The starting design is a nanobody that rests its CDR1 and CDR3 loops against a largely helical face of its target, an EthD domain-containing protein from a Spirochaetota bacterium.

Target: MMKVYTLHKLKKGSTMEDYKKWSPEDQRVNHEHPLVKSFEVYEVIGADKNTLPEIPLGKDAPFDVIEITEVESWEDFVKLCKDDKLEEIEKTWTEKFLDEDSLVVIAVRKI

Starting design: EVKLVESGGGLVQPGGSLRLSCAASGSYTHFRTMGWYRQTPGKQRDLVADITSSGSTNYGDSVKGRFTISRDNTKNTVYLQMNSLKPEDTAVYYCYGRGVLVAEYWGQGTQVTVSS

Predicted starting complex, target first:
Amino acid sequence: MMKVYTLHKLKKGSTMEDYKKWSPEDQRVNHEHPLVKSFEVYEVIGADKNTLPEIPLGKDAPFDVIEITEVESWEDFVKLCKDDKLEEIEKTWTEKFLDEDSLVVIAVRKI
Amino acid sequence: EVKLVESGGGLVQPGGSLRLSCAASGSYTHFRTMGWYRQTPGKQRDLVADITSSGSTNYGDSVKGRFTISRDNTKNTVYLQMNSLKPEDTAVYYCYGRGVLVAEYWGQGTQVTVSS
């Protein structure tokens, strides 16, 4: 069991408001997929880039969106990414919302 | 289903040129990166060149200055212009595509032979 973090900025010209209108359909498609054990999507509200925390929280973050997908294995995550069932959601995401150059994918497991 | 189909391989004399093409087909084919790897018998596949959807290129050291990669995003096609070919460039050349996420796609390969 692992969690895969997908982190990205929104594409220039898109907004978090528009992303939030679309995201429920993305979440529904992912939740219905048998390989997906859980799927959570978060808005990044800020980041602290200093060694000491500051108040208020800094707004210049390297990402706008974090998706957390729980799967059994990395191989299952790769299968999910190739699955035709996610095709329309991936097309919309890439065309409207993804700043492709910002994209980072990180697999984690609990200590 | 995504398929990558190579063309343009063949036999050429040392110092000659070839142009490889690879077309992607299938339902959804947005590739973050497309490129070429090559393999000789008994060795691992080596990067020849790749190119991102925004046009950033990366070349293997042995081909810099001789090979040029280019891409037509409207046709989902990547090209490799190979100039000043040497016998050591003889290999099977594989088209490669990386989807936006982690999915990777490989072509069947096309033989390039550089010989007198």

CDR1 lies along the target's E87, K91 and T94, while CDR2 reaches target E100. CDR3 covers a hydrophobic patch that includes the target's W74, F77, C81 and W93. All structures and binding outcomes here are computed predictions, not measurements. Each step alters the parent sequence, meaning the best design so far, and is compared with it.

What does G99->K do in CDR3, where the glycine has no stable contact with the target?

Prediction: The design ranks higher and becomes the parent sequence. The lysine only grazes target E90, so the gain may come from attraction to this acidic surface.

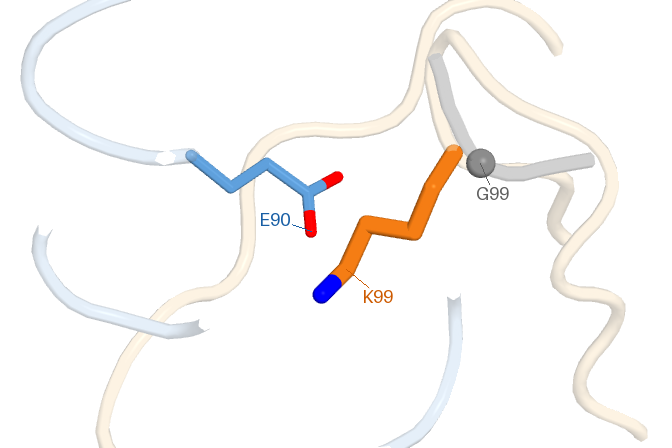
G99->K beside target E90, with the old side chain in gray, the new one in orange and target residues in blue. Here and below, any dashes link polar atoms that lie close in one sampled model; the text follows the consensus of the predictions, so the two can differ.

What happens with S27->F, Y28->F and V102->P together? In CDR1, the serine hydrogen bonds to target E87, and the tyrosine lies against target E87, E90 and K91 while hydrogen bonding to T94. The CDR3 valine touches target W74, F77, V78 and C81.

Prediction: This set ranks far higher and is carried forward. Binder F27 rests on target E87, E88 and K91, binder F28 keeps the tyrosine's neighbors, and the proline stays on the hydrophobic patch. Binder R32 gains salt bridges to target E100 and D101. The rings may cover the carbon stems of charged side chains while proline stiffens CDR3, but their contributions are not separated here.

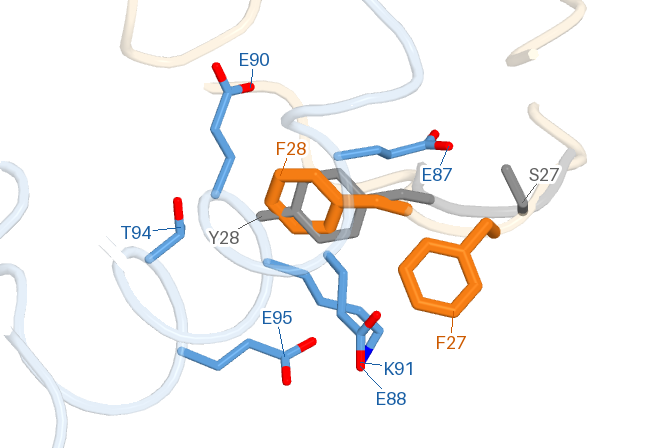
S27->F and Y28->F with target E87, E88, E90, K91 and T94.

How does H30->Y fare, given that this CDR1 histidine touches target T94 and hydrogen bonds to target E100?

Prediction: The change is predicted to be neutral and is not kept. Tyrosine makes the same contacts, which suggests either ring can serve.

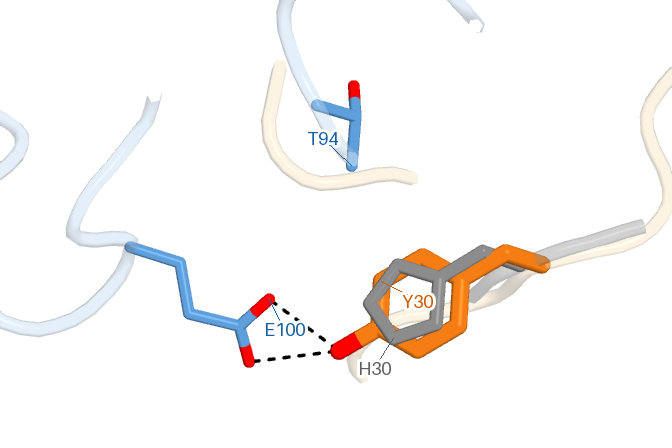
H30->Y with target T94 and E100.

What about V100->P in CDR3, where the valine meets target W93, L98, E100 and L103?

Prediction: It ranks about level, so the parent sequence stays. Proline retains only target L98, and binder R32 loses its salt bridges. The contacts do not explain why this is tolerated.

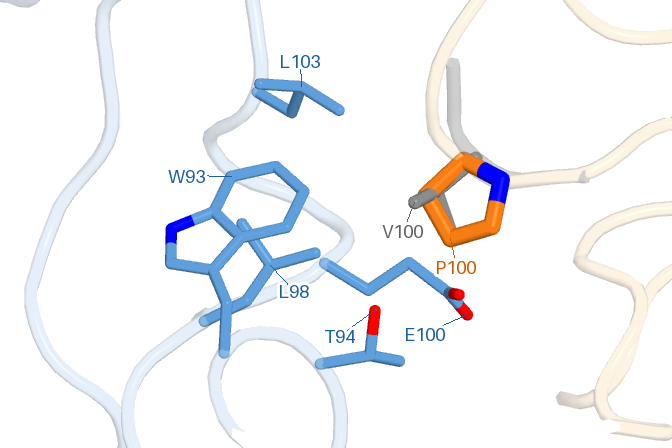
V100->P among target W93, L98, E100 and L103.

What follows from H30->K, R32->N and A103->W? The histidine touches target T94 and E100, the CDR1 arginine pairs with target E100 and D101, and the CDR3 alanine sits against target C81 and K82.

Prediction: The combination is expected to hurt greatly and is dropped. The binder can no longer be placed reliably. Crowding by tryptophan or loss of the arginine's charge could be responsible.

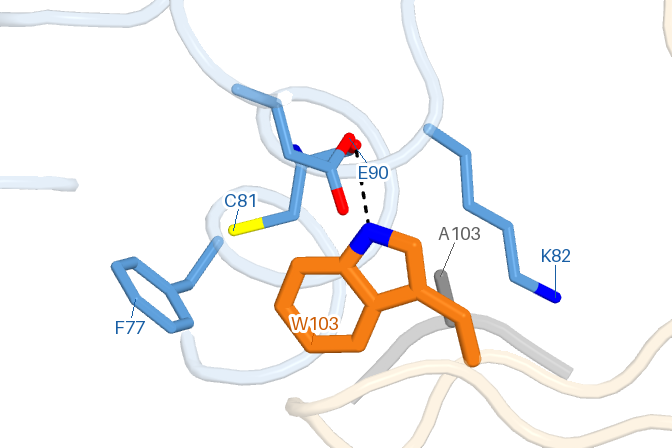
A103->W near target F77, C81, K82 and E90.

How do F28->P, L101->I and Y105->N compare? The phenylalanine spans target E87, E90, K91 and T94. In CDR3, the leucine touches target C81 and W93, and the tyrosine leans on target K82.

Prediction: They rank far below the parent sequence. With no dependable modelled arrangement, the cause is unclear, though removing aromatic rings may cost packing in both loops.

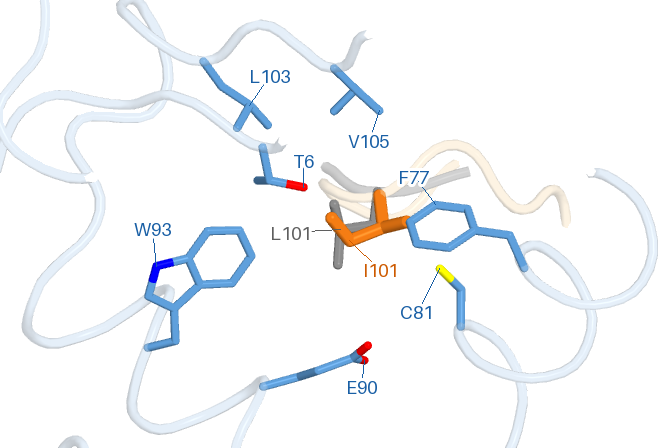
L101->I with target F77, C81, W93 and L103.

What if the changes are F28->E, S53->N and L101->F? These replace the same phenylalanine and leucine, plus the CDR2 serine that hydrogen bonds to target E100.

Prediction: This step is predicted to be strongly deleterious, and the binder's placement is again uncertain. Glutamate might be repelled by target E87 and E90, but it was not tested alone.

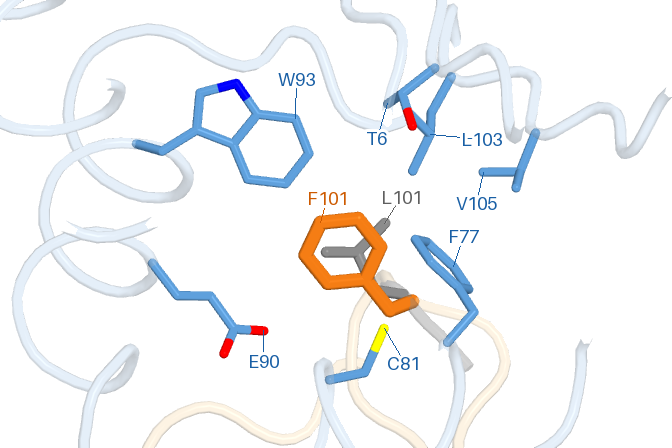
L101->F with target F77, C81, W93 and V105.

What does F28->L do by itself, replacing the ring that lies across target E87, E90, K91 and T94?

Prediction: It underperforms in silico. Leucine only brushes target E87, although binder T29 now contacts target E90 and K91. Hydrophobicity alone seems insufficient to cover this stretch of helix.

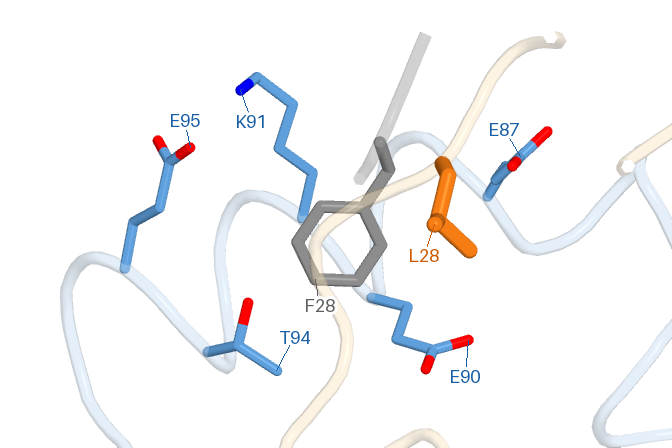
F28->L against target E87, E90, K91 and T94.

Where do F27->S, R32->K and P102->V lead? The phenylalanine covers target E87, E88 and K91, the arginine pairs with target E100 and D101, and the proline touches target W74, F77 and C81.

Prediction: Together they are predicted to diminish binding sharply. Serine offers just a hydrogen bond to target E87, lysine keeps a salt bridge only to target D101, and valine regains target V78. Lost packing, charge pairing and loop rigidity could each contribute.

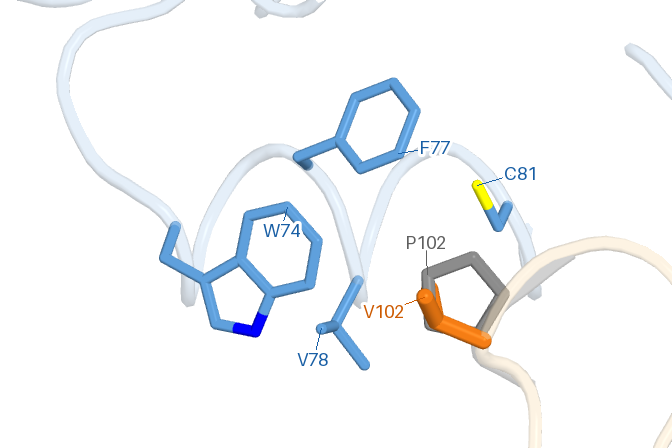
P102->V beside target W74, F77, V78 and C81.

How does F28->Q fare, putting an amide where the ring meets target E87, E90, K91 and T94?

Prediction: It ranks lower. Glutamine holds on to target K91 alone, and a new salt bridge from binder K99 to target E90 apparently cannot make up for the missing flat surface.

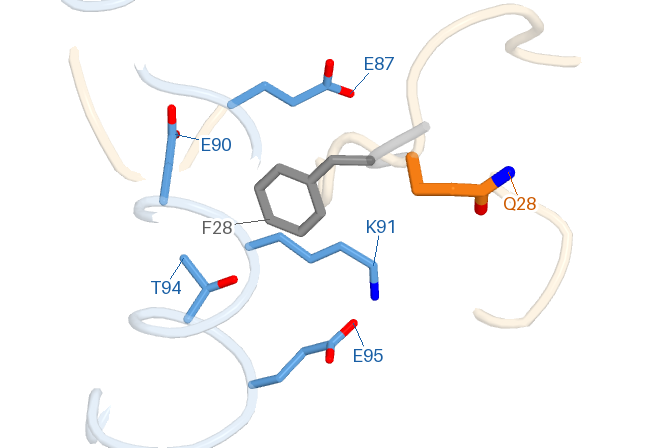
F28->Q with target E87, E90, K91 and T94.

And F27->L, at the neighboring ring that rests on target E87, E88 and K91?

Prediction: This change is expected to hurt. Leucine reaches only target E87, suggesting that a broad ring spans this site better too.

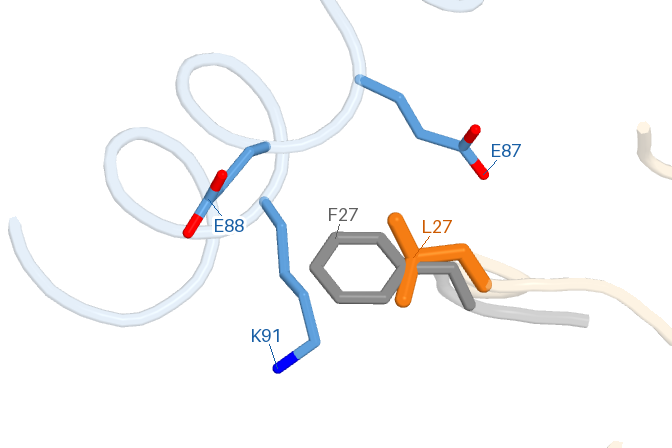
F27->L with target E87, E88 and K91.

What comes of R32->S, L101->F and Y105->R? The arginine pairs with target E100 and D101, the leucine contacts target C81 and W93, and the tyrosine touches target K82.

Prediction: The design ranks far lower. Phenylalanine adds contacts with target T6, F77 and V105, but serine forms no salt bridges, and the new arginine sits against the positive target K82. Binder S53 also loses its hydrogen bond. Poorer electrostatics may outweigh the added packing, or the larger ring may shift CDR3.

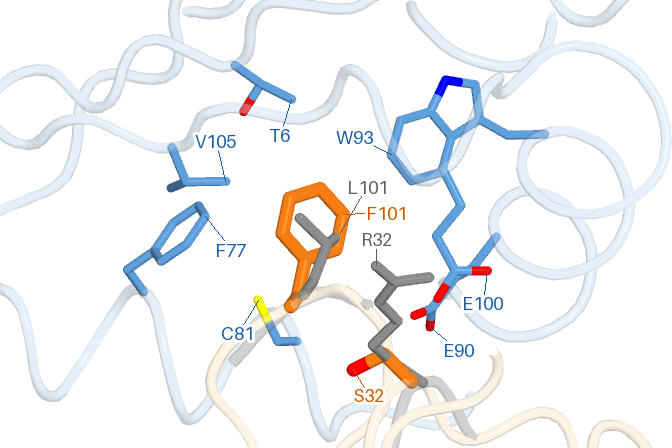
L101->F and R32->S with target T6, F77, C81, W93, E100 and V105.

What is the effect of F28->Y, R32->L and S53->V? The ring lies along the target helix from E87 to T94, while the arginine and serine both engage target E100.

Prediction: The set underperforms the parent sequence in silico. Tyrosine still packs along the helix, but leucine scarcely reaches target E100 and valine makes no lasting contact. Losing polar partners for that carboxylate is a plausible cause.

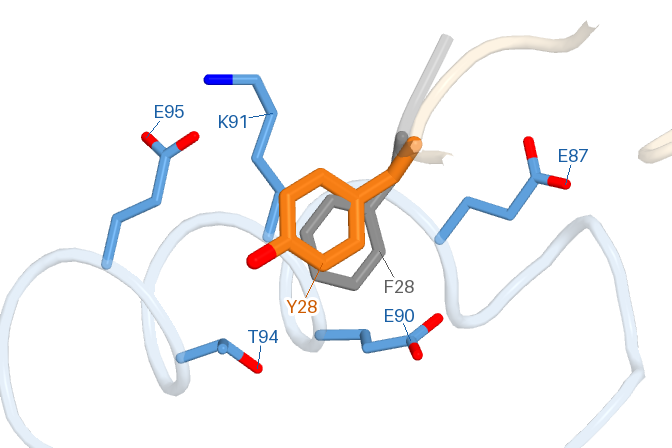
F28->Y alongside target E90, K91, T94 and E95.

How about F27->S, F28->Y and F31->L? The first two residues cover the target helix around E87 and K91, while the third, also in CDR1, has no regular target contact.

Prediction: These changes are predicted to be deleterious. Serine hydrogen bonds to target E87, tyrosine to target T94, and leucine stays off the interface. The polar bonds probably do not repay the loss of ring packing at binder position 27.

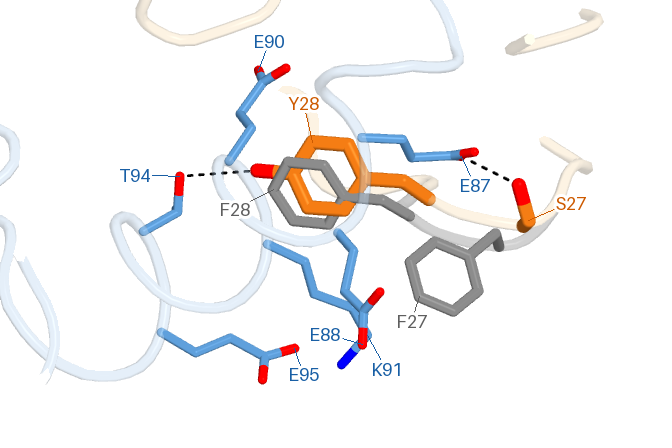
F27->S and F28->Y with target E87, E88, K91 and T94.

What do F27->W, F28->W and S53->Y bring, enlarging both rings on that helix and the serine bonded to target E100?

Prediction: The variant ranks lower. The tryptophans keep most helix contacts, but tyrosine only skims target E100, and binder R32 loses its salt bridge to target D101. The cost may lie in CDR2 as much as in the bulkier rings.

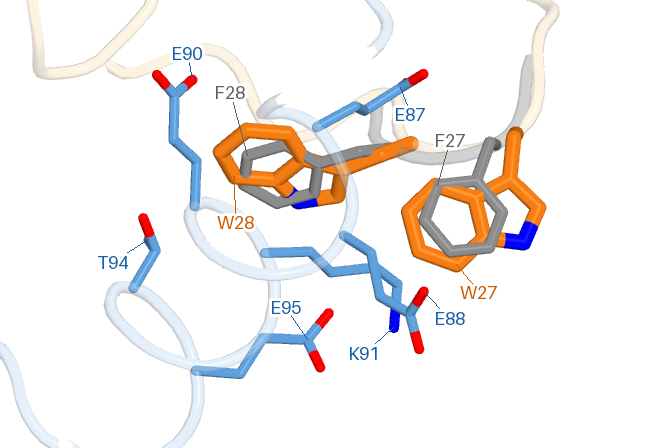
F27->W and F28->W with target E87, E88, E90, K91 and T94.

What happens with F27->W, F28->H and Y105->Q, which replace the same rings and the tyrosine against target K82?

Prediction: Binding is predicted to diminish greatly. Tryptophan touches only target E87, histidine hardly meets target K91, and glutamine loses contact. Binder R32's salt bridges also vanish, suggesting that the disturbance spreads along CDR1.

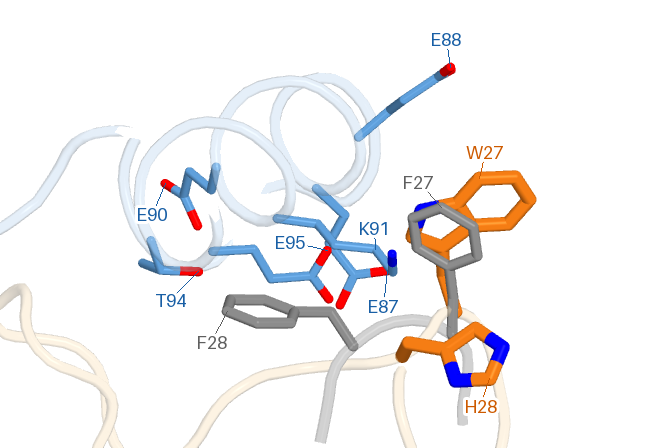
F27->W and F28->H with target E87, E88, E90, K91 and T94.

How do H30->Y, F31->L and T33->I fare in CDR1? The histidine touches target T94 and E100, whereas the other two have no consistent target contact.

Prediction: The trio is predicted to be beneficial and becomes the parent sequence. Tyrosine preserves the histidine's contacts, and leucine and isoleucine stay off the target. Binder K99 gains a salt bridge to target E90, and binder E1 a backbone hydrogen bond with target D84. Since H30->Y alone was neutral, the other changes may help by adjusting the loop's shape.

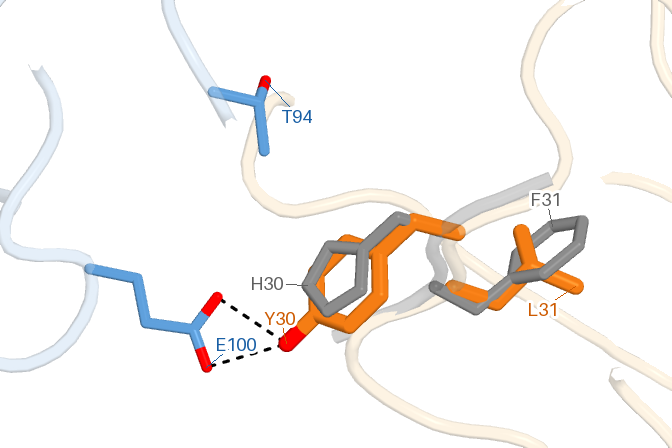
H30->Y and F31->L with target T94 and E100.

What about Y30->H, K99->R and P102->V? The tyrosine contacts target T94 and E100, the lysine pairs with target E90, and the proline sits on target W74, F77 and C81.

Prediction: This step ranks far lower. Histidine keeps the tyrosine's contacts, valine stays on the patch, and the new arginine pairs with target E87 and E90, yet binder R32 loses its salt bridges. Both steps that remove the proline fare badly, hinting that its rigidity matters, though neither isolates it.

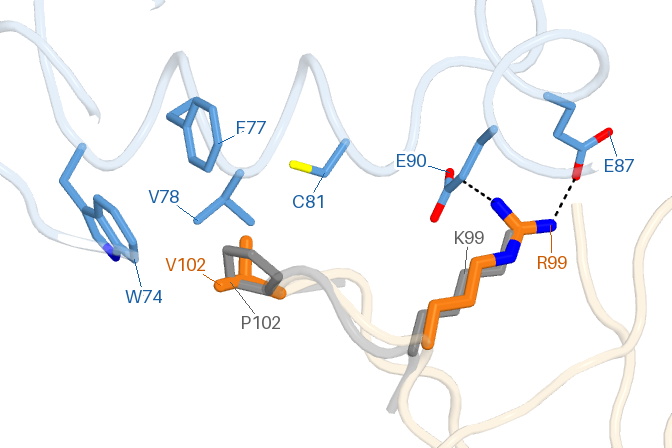
K99->R and P102->V with target W74, F77, C81, E87 and E90.

What results from F27->S, Y30->H and K99->G? The phenylalanine rests on target E87, E88 and K91, the tyrosine on target T94 and E100, and the lysine on target E90.

Prediction: The changes are expected to hurt substantially. Histidine maintains its site's contacts, but serine has only a hydrogen bond to target E87 and glycine gives up the salt bridge. Those losses likely explain the drop, in line with the single changes at both positions.

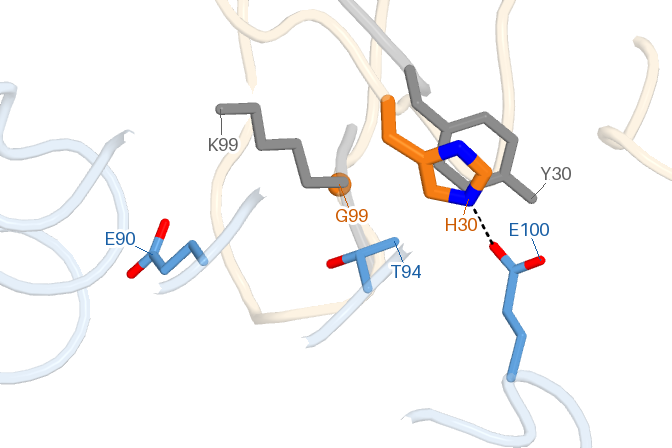
Y30->H and K99->G with target E90, T94 and E100.

The best design overall carries S27->F, Y28->F, H30->Y, F31->L, T33->I, G99->K and V102->P. It ranks far higher than the start, and its interface is modelled with confidence.

Final design: EVKLVESGGGLVQPGGSLRLSCAASGFFTYLRIMGWYRQTPGKQRDLVADITSSGSTNYGDSVKGRFTISRDNTKNTVYLQMNSLKPEDTAVYYCYGRKVLPAEYWGQGTQVTVSS

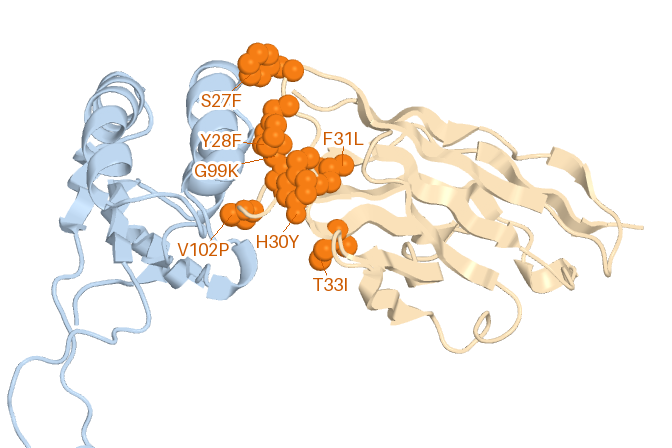
The final complex, with the target in pale blue, the binder in pale orange and side chains that differ from the start as orange spheres.

Against this target, the predictions favor phenylalanine at binder positions 27 and 28, lying across the charged target helix from E87 to E95. They also favor partners for the target's acids: binder K99 for target E90, binder R32 for target E100 and D101, and hydrogen bonding side chains at binder positions 30 and 53 for target E100. In CDR3, the preferred design sets compact V100, L101, P102 and A103 on the hydrophobic patch, with binder Y105 against target K82.

The clearest things to avoid are leucine at binder position 27 and leucine or glutamine at 28, each of which ranks lower on its own. Replacing binder R32, S53, L101, P102, A103 or Y105 also looks risky, although that evidence comes only from combined changes.